# Minibinder design against a MogA/MoaB family protein

The target was a MogA/MoaB family molybdenum cofactor biosynthesis protein from Thermoproteota.

Target sequence: MRVGLVVTSDSVKKGLKRDEVTPLVEEVLARRGYRLVYRGVAGNDAAEVQLHVLRAIVEARADLVLVTGGTGPRPRDVSVDAVAALASRELPGIGEEFRRRSLRETRYALLSRASCFIVHGSLVAVSPGSPSAVKTMLEVLLEVAGHAVHELRRG

The site was a largely helical surface, bordered by strands and loops, and the binder was a 63-residue minibinder that met it with two helices.

Starting binder sequence: RERRFTKKTIKILIPILSKFAKKLEENGDDDDDGDDDEEELKNGKTLLKKVVRKYKEDQKRSS

Co-folded model of the target and the binder:
């Protein structure tokens, strides 16, 4: 399975903050024998997010893309809307299970718009940007992604 | 075999590229932000060229 990562953070993009998300994602994937085929950093801008997602799917042929950051309620939290605009369908159960697990750690999971979408035969999940949220979303995704990708490829 | 995705991708990319080009016009003298926007526009143009080429190849195979 080919996995892409889009880190959404103005601070990381400007070089003002270290990207703690990429090494975590690489570590989790390595335990499953996977590796990243695409990594991009976007600011909190819908077009930037959309461009990186499309490059991951078209250029890197990712089966699963994880977009991190931009899932909160603020106007600058654009990642869910950016991916939804590209999508043909939503898999809302992914976001529901993410929130169910995250509520064990924080009530603020209620404010998360995290979810998963289908963008031209690929899964694109959108997760909050904290390391713990990224880990939780990956755990949810990797339980079902192999089956889901197989179903998407059946035509 | 490229699906109808290449056609849909072209339609989606055009407004994305227009948005990056507009940002470059607004940031013309700002070297730091202008460099990032210019790179994103270049990456977007590269992607568009690839998708257009694939679309033309699929049409040629269909005829």
């Amino acid at each position: 399975m080919r996995v892409g990562l889009v880190v959404t953070s103005d601070s990381v993009k400007k070089g003002l903050k270290r990207d703690e998300v990429t090494p975590l994602v690489e570590e989790v994937l390595a335990r499953r024998g996977y590796r990243l085929v695409y990594r991009g950093v976007a600011g909190n801008d819908a077009a930037e997010v959309q461009l990186h997602v499309l490059r991951a799917i078209v250029e890197a042929r990712a089966d699963l893309v994880l977009v991190t950051g931009g899932t909160g309620p603020r106007p600058r939290d654009v990642s869910v809307d950016a991916v939804a605009a590209l999508a043909s369908r939503e898999l809302p159960g992914i976001g529901e299970e993410f929130r169910r697990r995250s509520l064990r750690e924080t009530r603020y999971a209620l404010l998360s718009r995290a979810s998963c979408f289908i963008v031209h035969g690929s899964l694109v999940a959108v997760s909050p940007g904290s390391p713990s949220a990224v880990k939780t979303m990956l755990e949810v995704l990797l339980e079902v992604a192999g089956h889901a990708v197989h179903e998407l490829r059946r035509g | 075999r490229e699906r109808r995705f290449t056609k849909k991708t072209i339609k989606i990319l055009i407004p994305i590229l227009s948005k990056f080009a507009k940002k470059l016009e607004e940031n013309g003298d700002d070297d730091d932000d202008g460099d990032d926007d210019e790179e994103e526009l270049k990456n977007g143009k590269t992607l568009l060229k690839k998708v257009v080429r694939k679309y033309k190849e699929d049409q040629k195979r269909s005829s």

Target residues A47, L51, L54 and V58 formed a nonpolar strip, flanked by target K13, D45, E48, R55 and E59, with target A85 to R89 and I118 to H120 alongside. Below, residues not marked as the target's belong to the binder.

All structures and binding effects here were predicted computationally, and none is an experimental result. Each round mutated the reference, meaning the best design up to that point, and was compared with it.

Round 1. I12->Q + K23->E scored below the reference and was dropped. In helix 1, I12 had grazed target L54 and L86, while K23 had formed salt bridges with target D45 and E48. The variant could not be placed reliably. Glutamate would probably repel those acids, but neither mutation was tested alone.

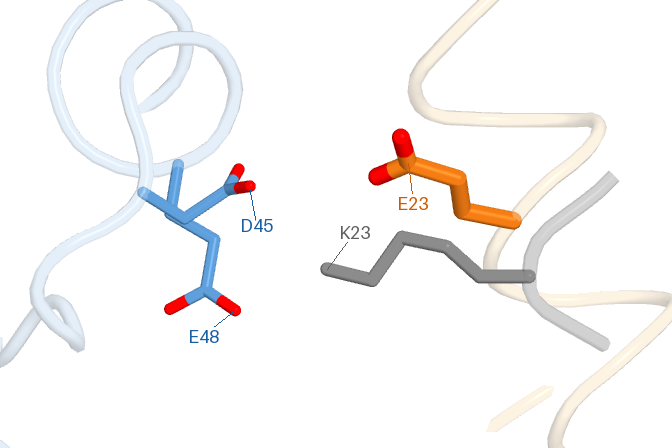
K23->E near target D45 and E48, with the old side chain gray, the new one orange and target residues blue. Only one of the repeated predictions is pictured each time, with dashes for its possible hydrogen bonds; a bond that most other predictions lack is treated as absent in the text.

Round 2. K23->G + E40->K scored below the reference. The pair removed the K23 salt bridges and another between E40, in helix 2, and target K13. No dependable pose emerged. Losing these charge pairs may have outweighed any relief of the repulsion between E40 and target E48.

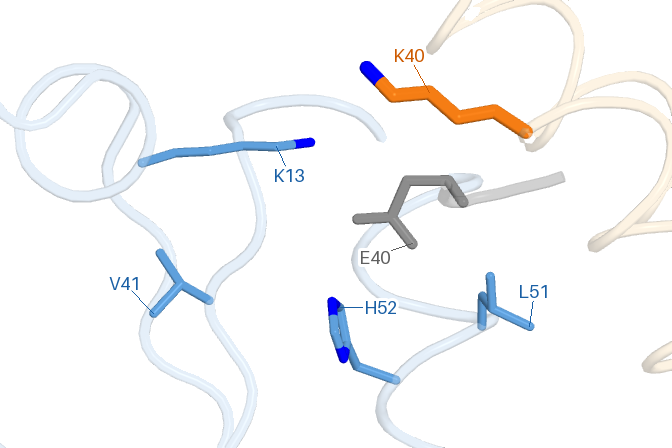
E40->K laid onto the earlier design's pose, with target K13, V41, L51 and H52.

Round 3. T46->I scored level with the reference and was not kept. T46, in helix 2, had made no lasting target contact, and the variant's placement was uncertain. Nothing suggested that the extra nonpolar surface found a partner.

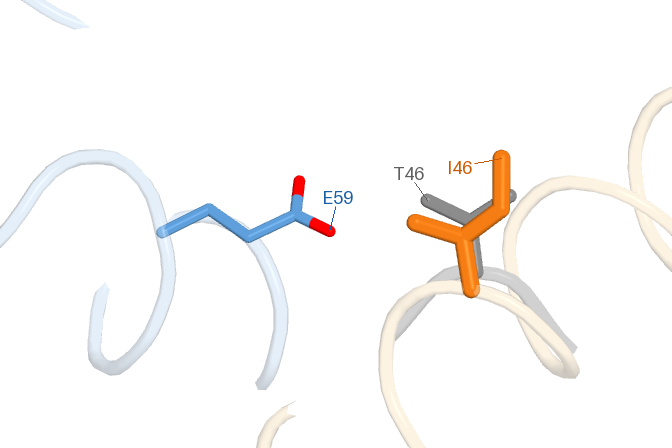
T46->I, shown with target E59.

Round 4. R3->E left the score about unchanged, so the reference stood. Neither side chain held a contact from this position early in helix 1. Elsewhere, I16 gained packing against target A47 and K19 a salt bridge with target D45, without net benefit.

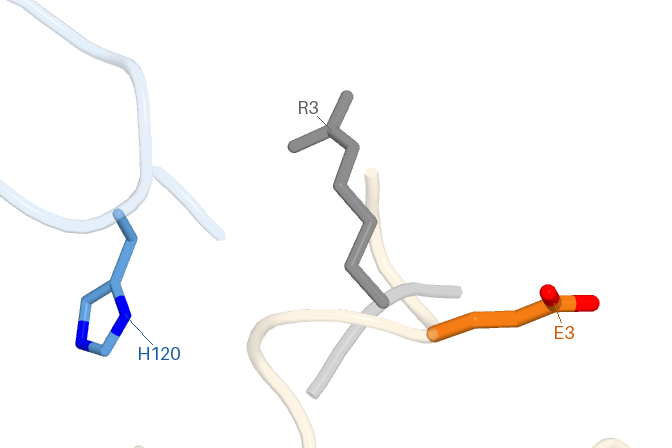
R3->E, shown with target H120.

Round 5. With F5->L, the design scored below the reference. F5, in helix 1, had rested against target I57 and H120, and the variant had no reliable pose. Leucine is also nonpolar, so hydrophobicity alone seemed insufficient here.

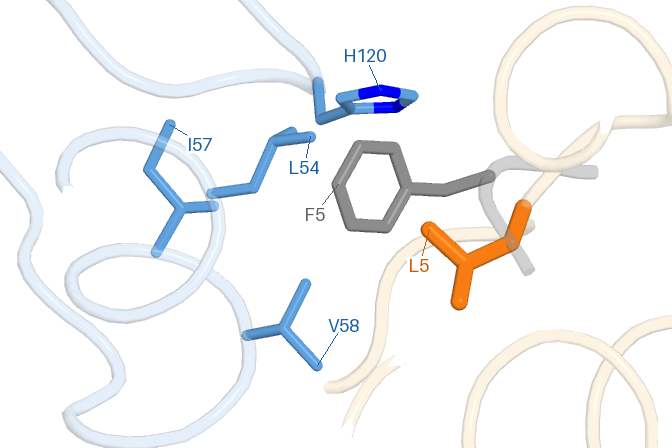
F5->L among target L54, I57, V58 and H120.

Round 6. D36->E + N43->Q scored on a par with the reference and was set aside. In helix 2, D36 had lain against target K13 and N43 against target R55. Each mutation added a methylene while preserving the functional group, and the uncertain pose gave no sign that longer reach helped.

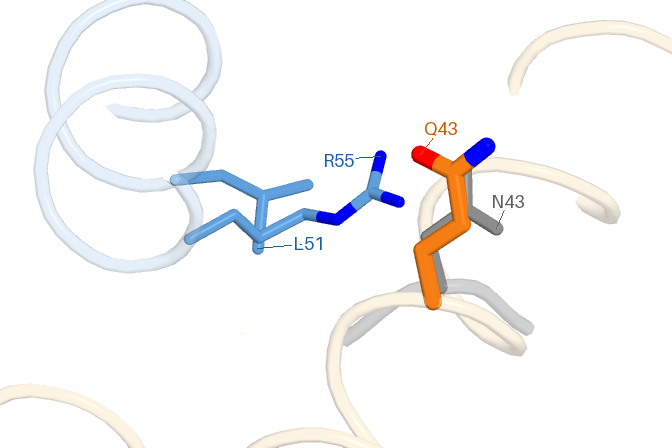
N43->Q beside target L51 and R55.

Round 7. E2->R + F5->V roughly tied with the reference, which was retained. E2 had no stable contact, whereas F5 had covered target I57 and H120. The variant's position was unclear, so contacts could not explain why this pair was tolerated when leucine at position 5 was not.

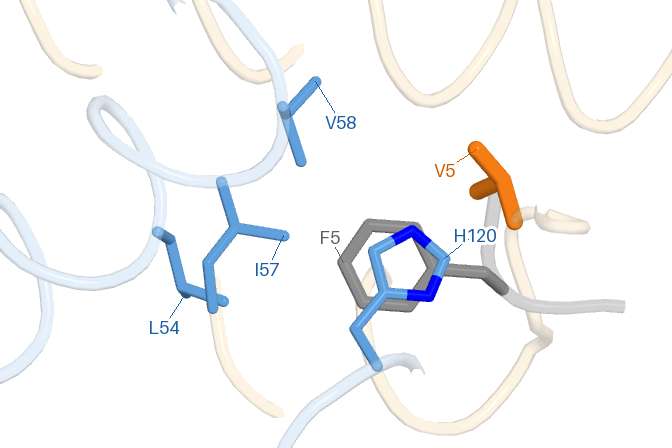
F5->V among target L54, I57, V58 and H120.

Round 8. T9->S + K50->E scored below the reference. T9, in helix 1, had brushed target V58, and K50, in helix 2, had lightly touched target V58 and E59. An acid near target E59 or the loss of threonine's methyl group could have been responsible, but no trustworthy pose was obtained.

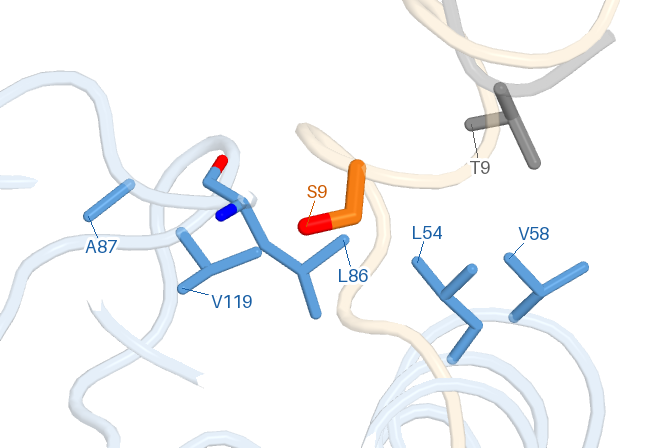
T9->S laid onto the earlier design's pose, with target L54, V58, L86, A87 and V119.

Round 9. R3->T made no real difference to the score and was not adopted. Position 3 again held no target contact. T9 gained a hydrogen bond to target H120 and K50 settled against target E59, while D36 lost its packing with target K13.

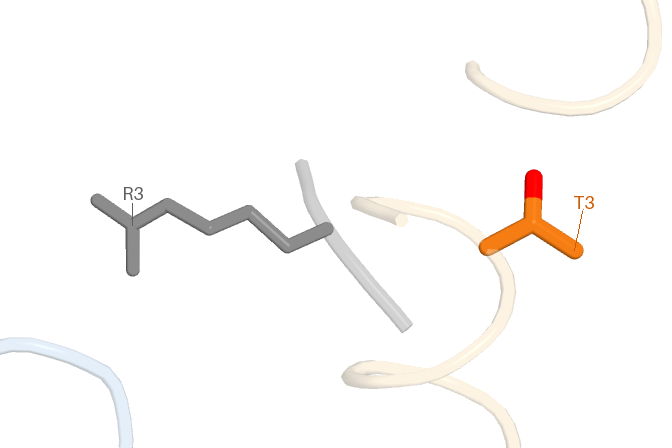
R3->T with the old binder laid onto the new pose and no target residue close enough to draw.

Round 10. G44->W scored below the reference. G44, in helix 2, had just reached target L51. The variant could not be positioned with confidence, plausibly because the bulky indole ring did not fit where the binder and target helices approached closely.

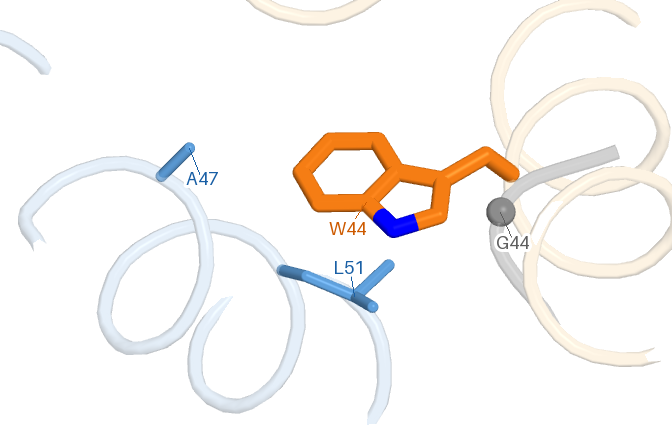
G44->W beside target A47 and L51.

Round 11. G44->A scored above the reference and replaced it. Like glycine, alanine touched target L51 only lightly. Elsewhere, R3 gained hydrogen bonds to the backbone of target I57 and A62 and a salt bridge with target D63, while K23 lost its bridge to target D45 and D36 its packing with target K13. A methyl group probably steadied helix 2 while fitting a space too tight for tryptophan.

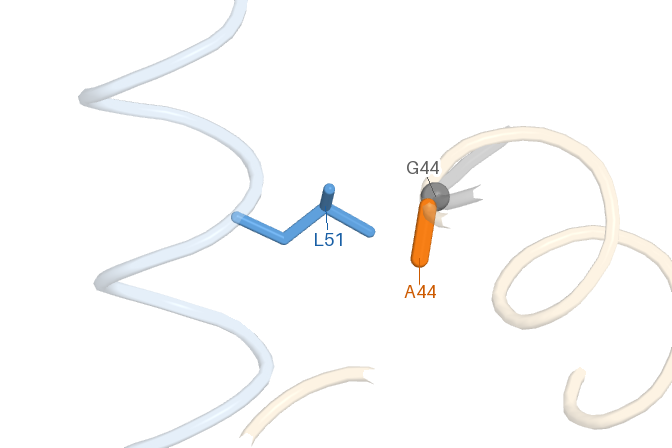
G44->A beside target L51.

Round 12. E40->L scored above the reference and was carried forward. E40 had paired with target K13 but also pressed against the like-charged target E48. Leucine gave up the salt bridge and kept the packing, presumably without the repulsion. Lysine had also removed this acid in round 2, but added a charge near target K13 and came with a second mutation. K8 now hydrogen-bonded to the backbone of target A87, T9 met target H120 and K50 met target V58, while K19 left target A47.

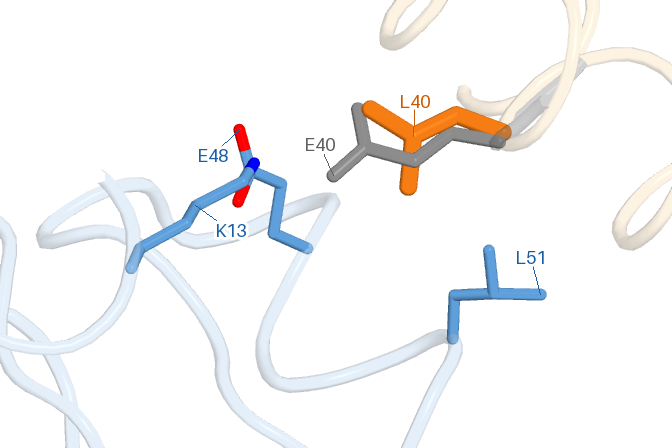
E40->L with target K13, E48 and L51.

Round 13. I16->L + L47->E scored far below the reference. I16, in helix 1, had contacted target A47, and L47, in helix 2, had nestled among target L54, R55 and V58. No reliable pose remained. Putting a carboxylate into that largely nonpolar patch was the likelier cause, although the change at position 16 could have contributed.

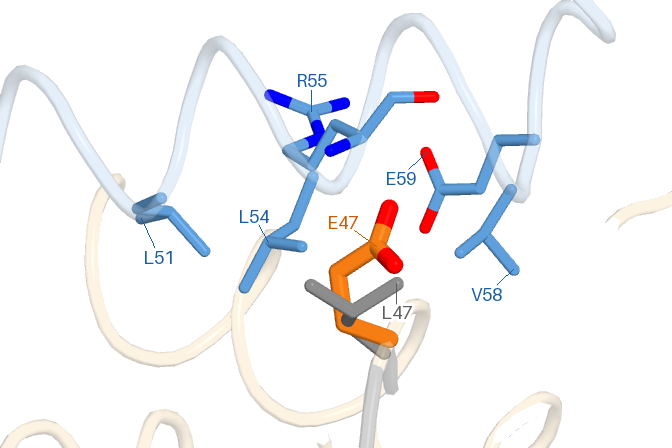
L47->E laid onto the earlier design's pose, with target L51, L54, R55, V58 and E59.

Round 14. K11->H scored about the same as the reference and was not kept. Neither residue engaged the target from this helix 1 position, which suggested that its charge and shape mattered little to the interface.

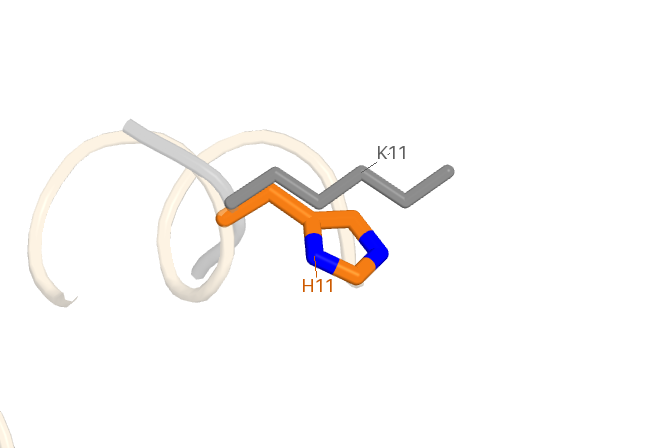
K11->H, with no target residue near enough to draw.

Round 15. After R3->K the score stayed level, and arginine was retained. R3 had hydrogen-bonded to target S122 and the backbone of target A62 and H120, and had bridged to target D63, though it sat near the like-charged target R153. Lysine kept none of these contacts, so the network apparently contributed little overall.

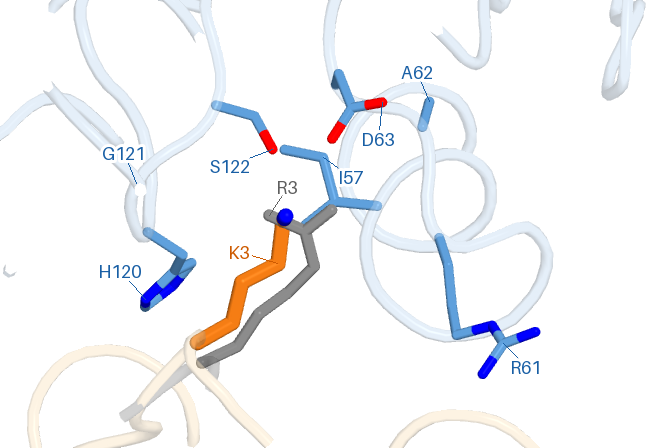
R3->K with target I57, R61, A62, D63, H120, G121 and S122.

Round 16. G34->V + D37->T scored above the reference, and both mutations were kept. Neither helix 2 position had a persistent target contact in the reference or the variant, so contacts did not explain the gain. Reduced flexibility or less crowding of charge in this acidic stretch may have helped.

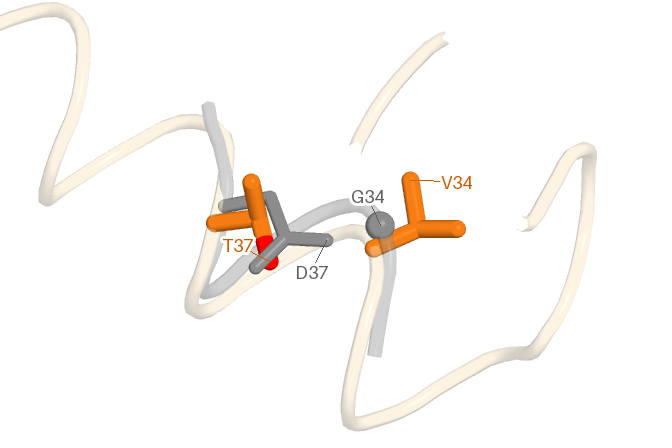
G34->V + D37->T, with no target residue near enough to draw.

Round 17. P15->A + N43->D scored above the reference and took its place. D43 preserved asparagine's packing against target R55 and added a salt bridge to it. Position 15 stayed off the target, but removing proline may have regularized helix 1, where K8 gained a hydrogen bond to the backbone of target A85 and I16 reached target Q50. The two contributions could not be separated.

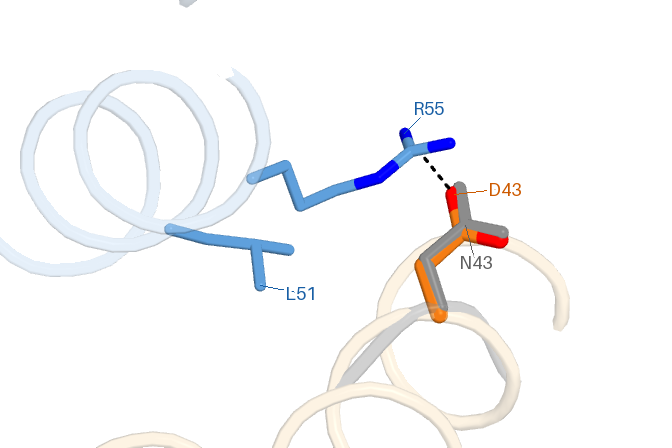
N43->D beside target L51 and R55.

Round 18. F5->E scored above the reference and was adopted. F5 had leaned on target V58 and H120, whereas glutamate stayed against target H120 and hydrogen-bonded to its backbone. That bond, unavailable to a leucine or valine side chain, may explain the gain, though those were tried in an earlier design. K8 regained its bond to the backbone of target A87 and R3 was no longer near target R153, while T9 and I16 lost packing with target H120 and Q50, respectively.

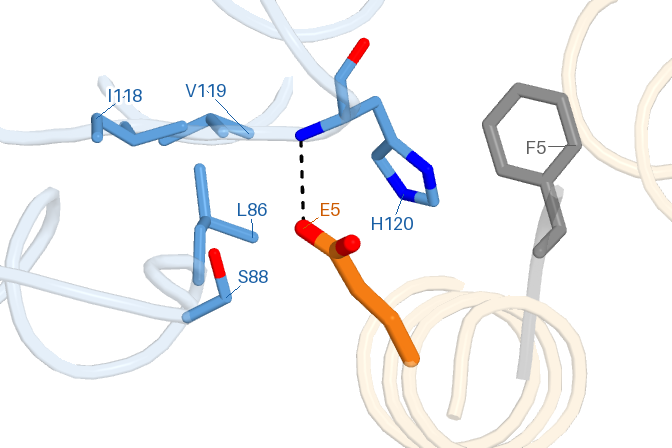
F5->E with the old binder laid onto the new pose, showing target L86, S88, I118, V119 and H120.

The round 18 design was the best overall, scoring far above the start with a confidently predicted interface. It carried F5->E + P15->A + G34->V + D37->T + E40->L + N43->D + G44->A.

Final binder sequence: RERRETKKTIKILIAILSKFAKKLEENGDDDDDVDDTEELLKDAKTLLKKVVRKYKEDQKRSS

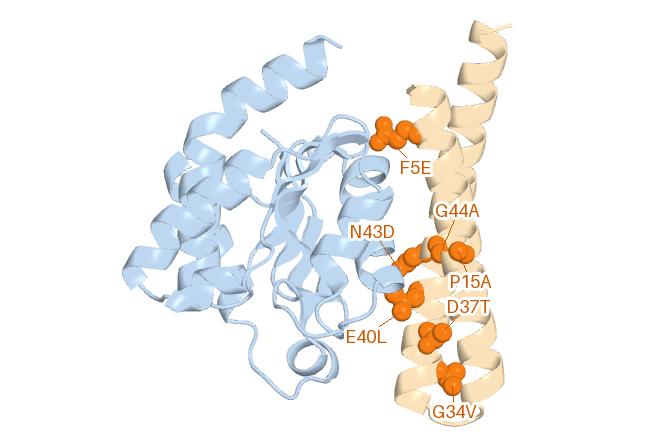
The final complex, with the target pale blue, the binder pale orange and side chains that differ from the start as orange spheres.

The predictions favored a nonpolar core laid along the target's helical strip. On helix 2, this meant L47 against target L54, R55, V58 and E59, an uncharged L40 against target E48 and L51, a small A44 against target L51, and V51 against target V58. On helix 1, I12 met target L86, T9 and L13 met target L54, and I16 and F20 covered target A47, although none of these helix 1 positions was tested alone.

Around that core, the models favored polar side chains with specific partners: E5 for the backbone of target H120, K8 for the backbone of target A85 and A87, K19 for target D45, and the acids D36 and D43 for target K13 and R55. They disfavored a bulky residue at position 44 and leucine at position 5. On evidence from paired mutations only, they also argued against proline at position 15 and acids at positions 23, 50 and, above all, 47.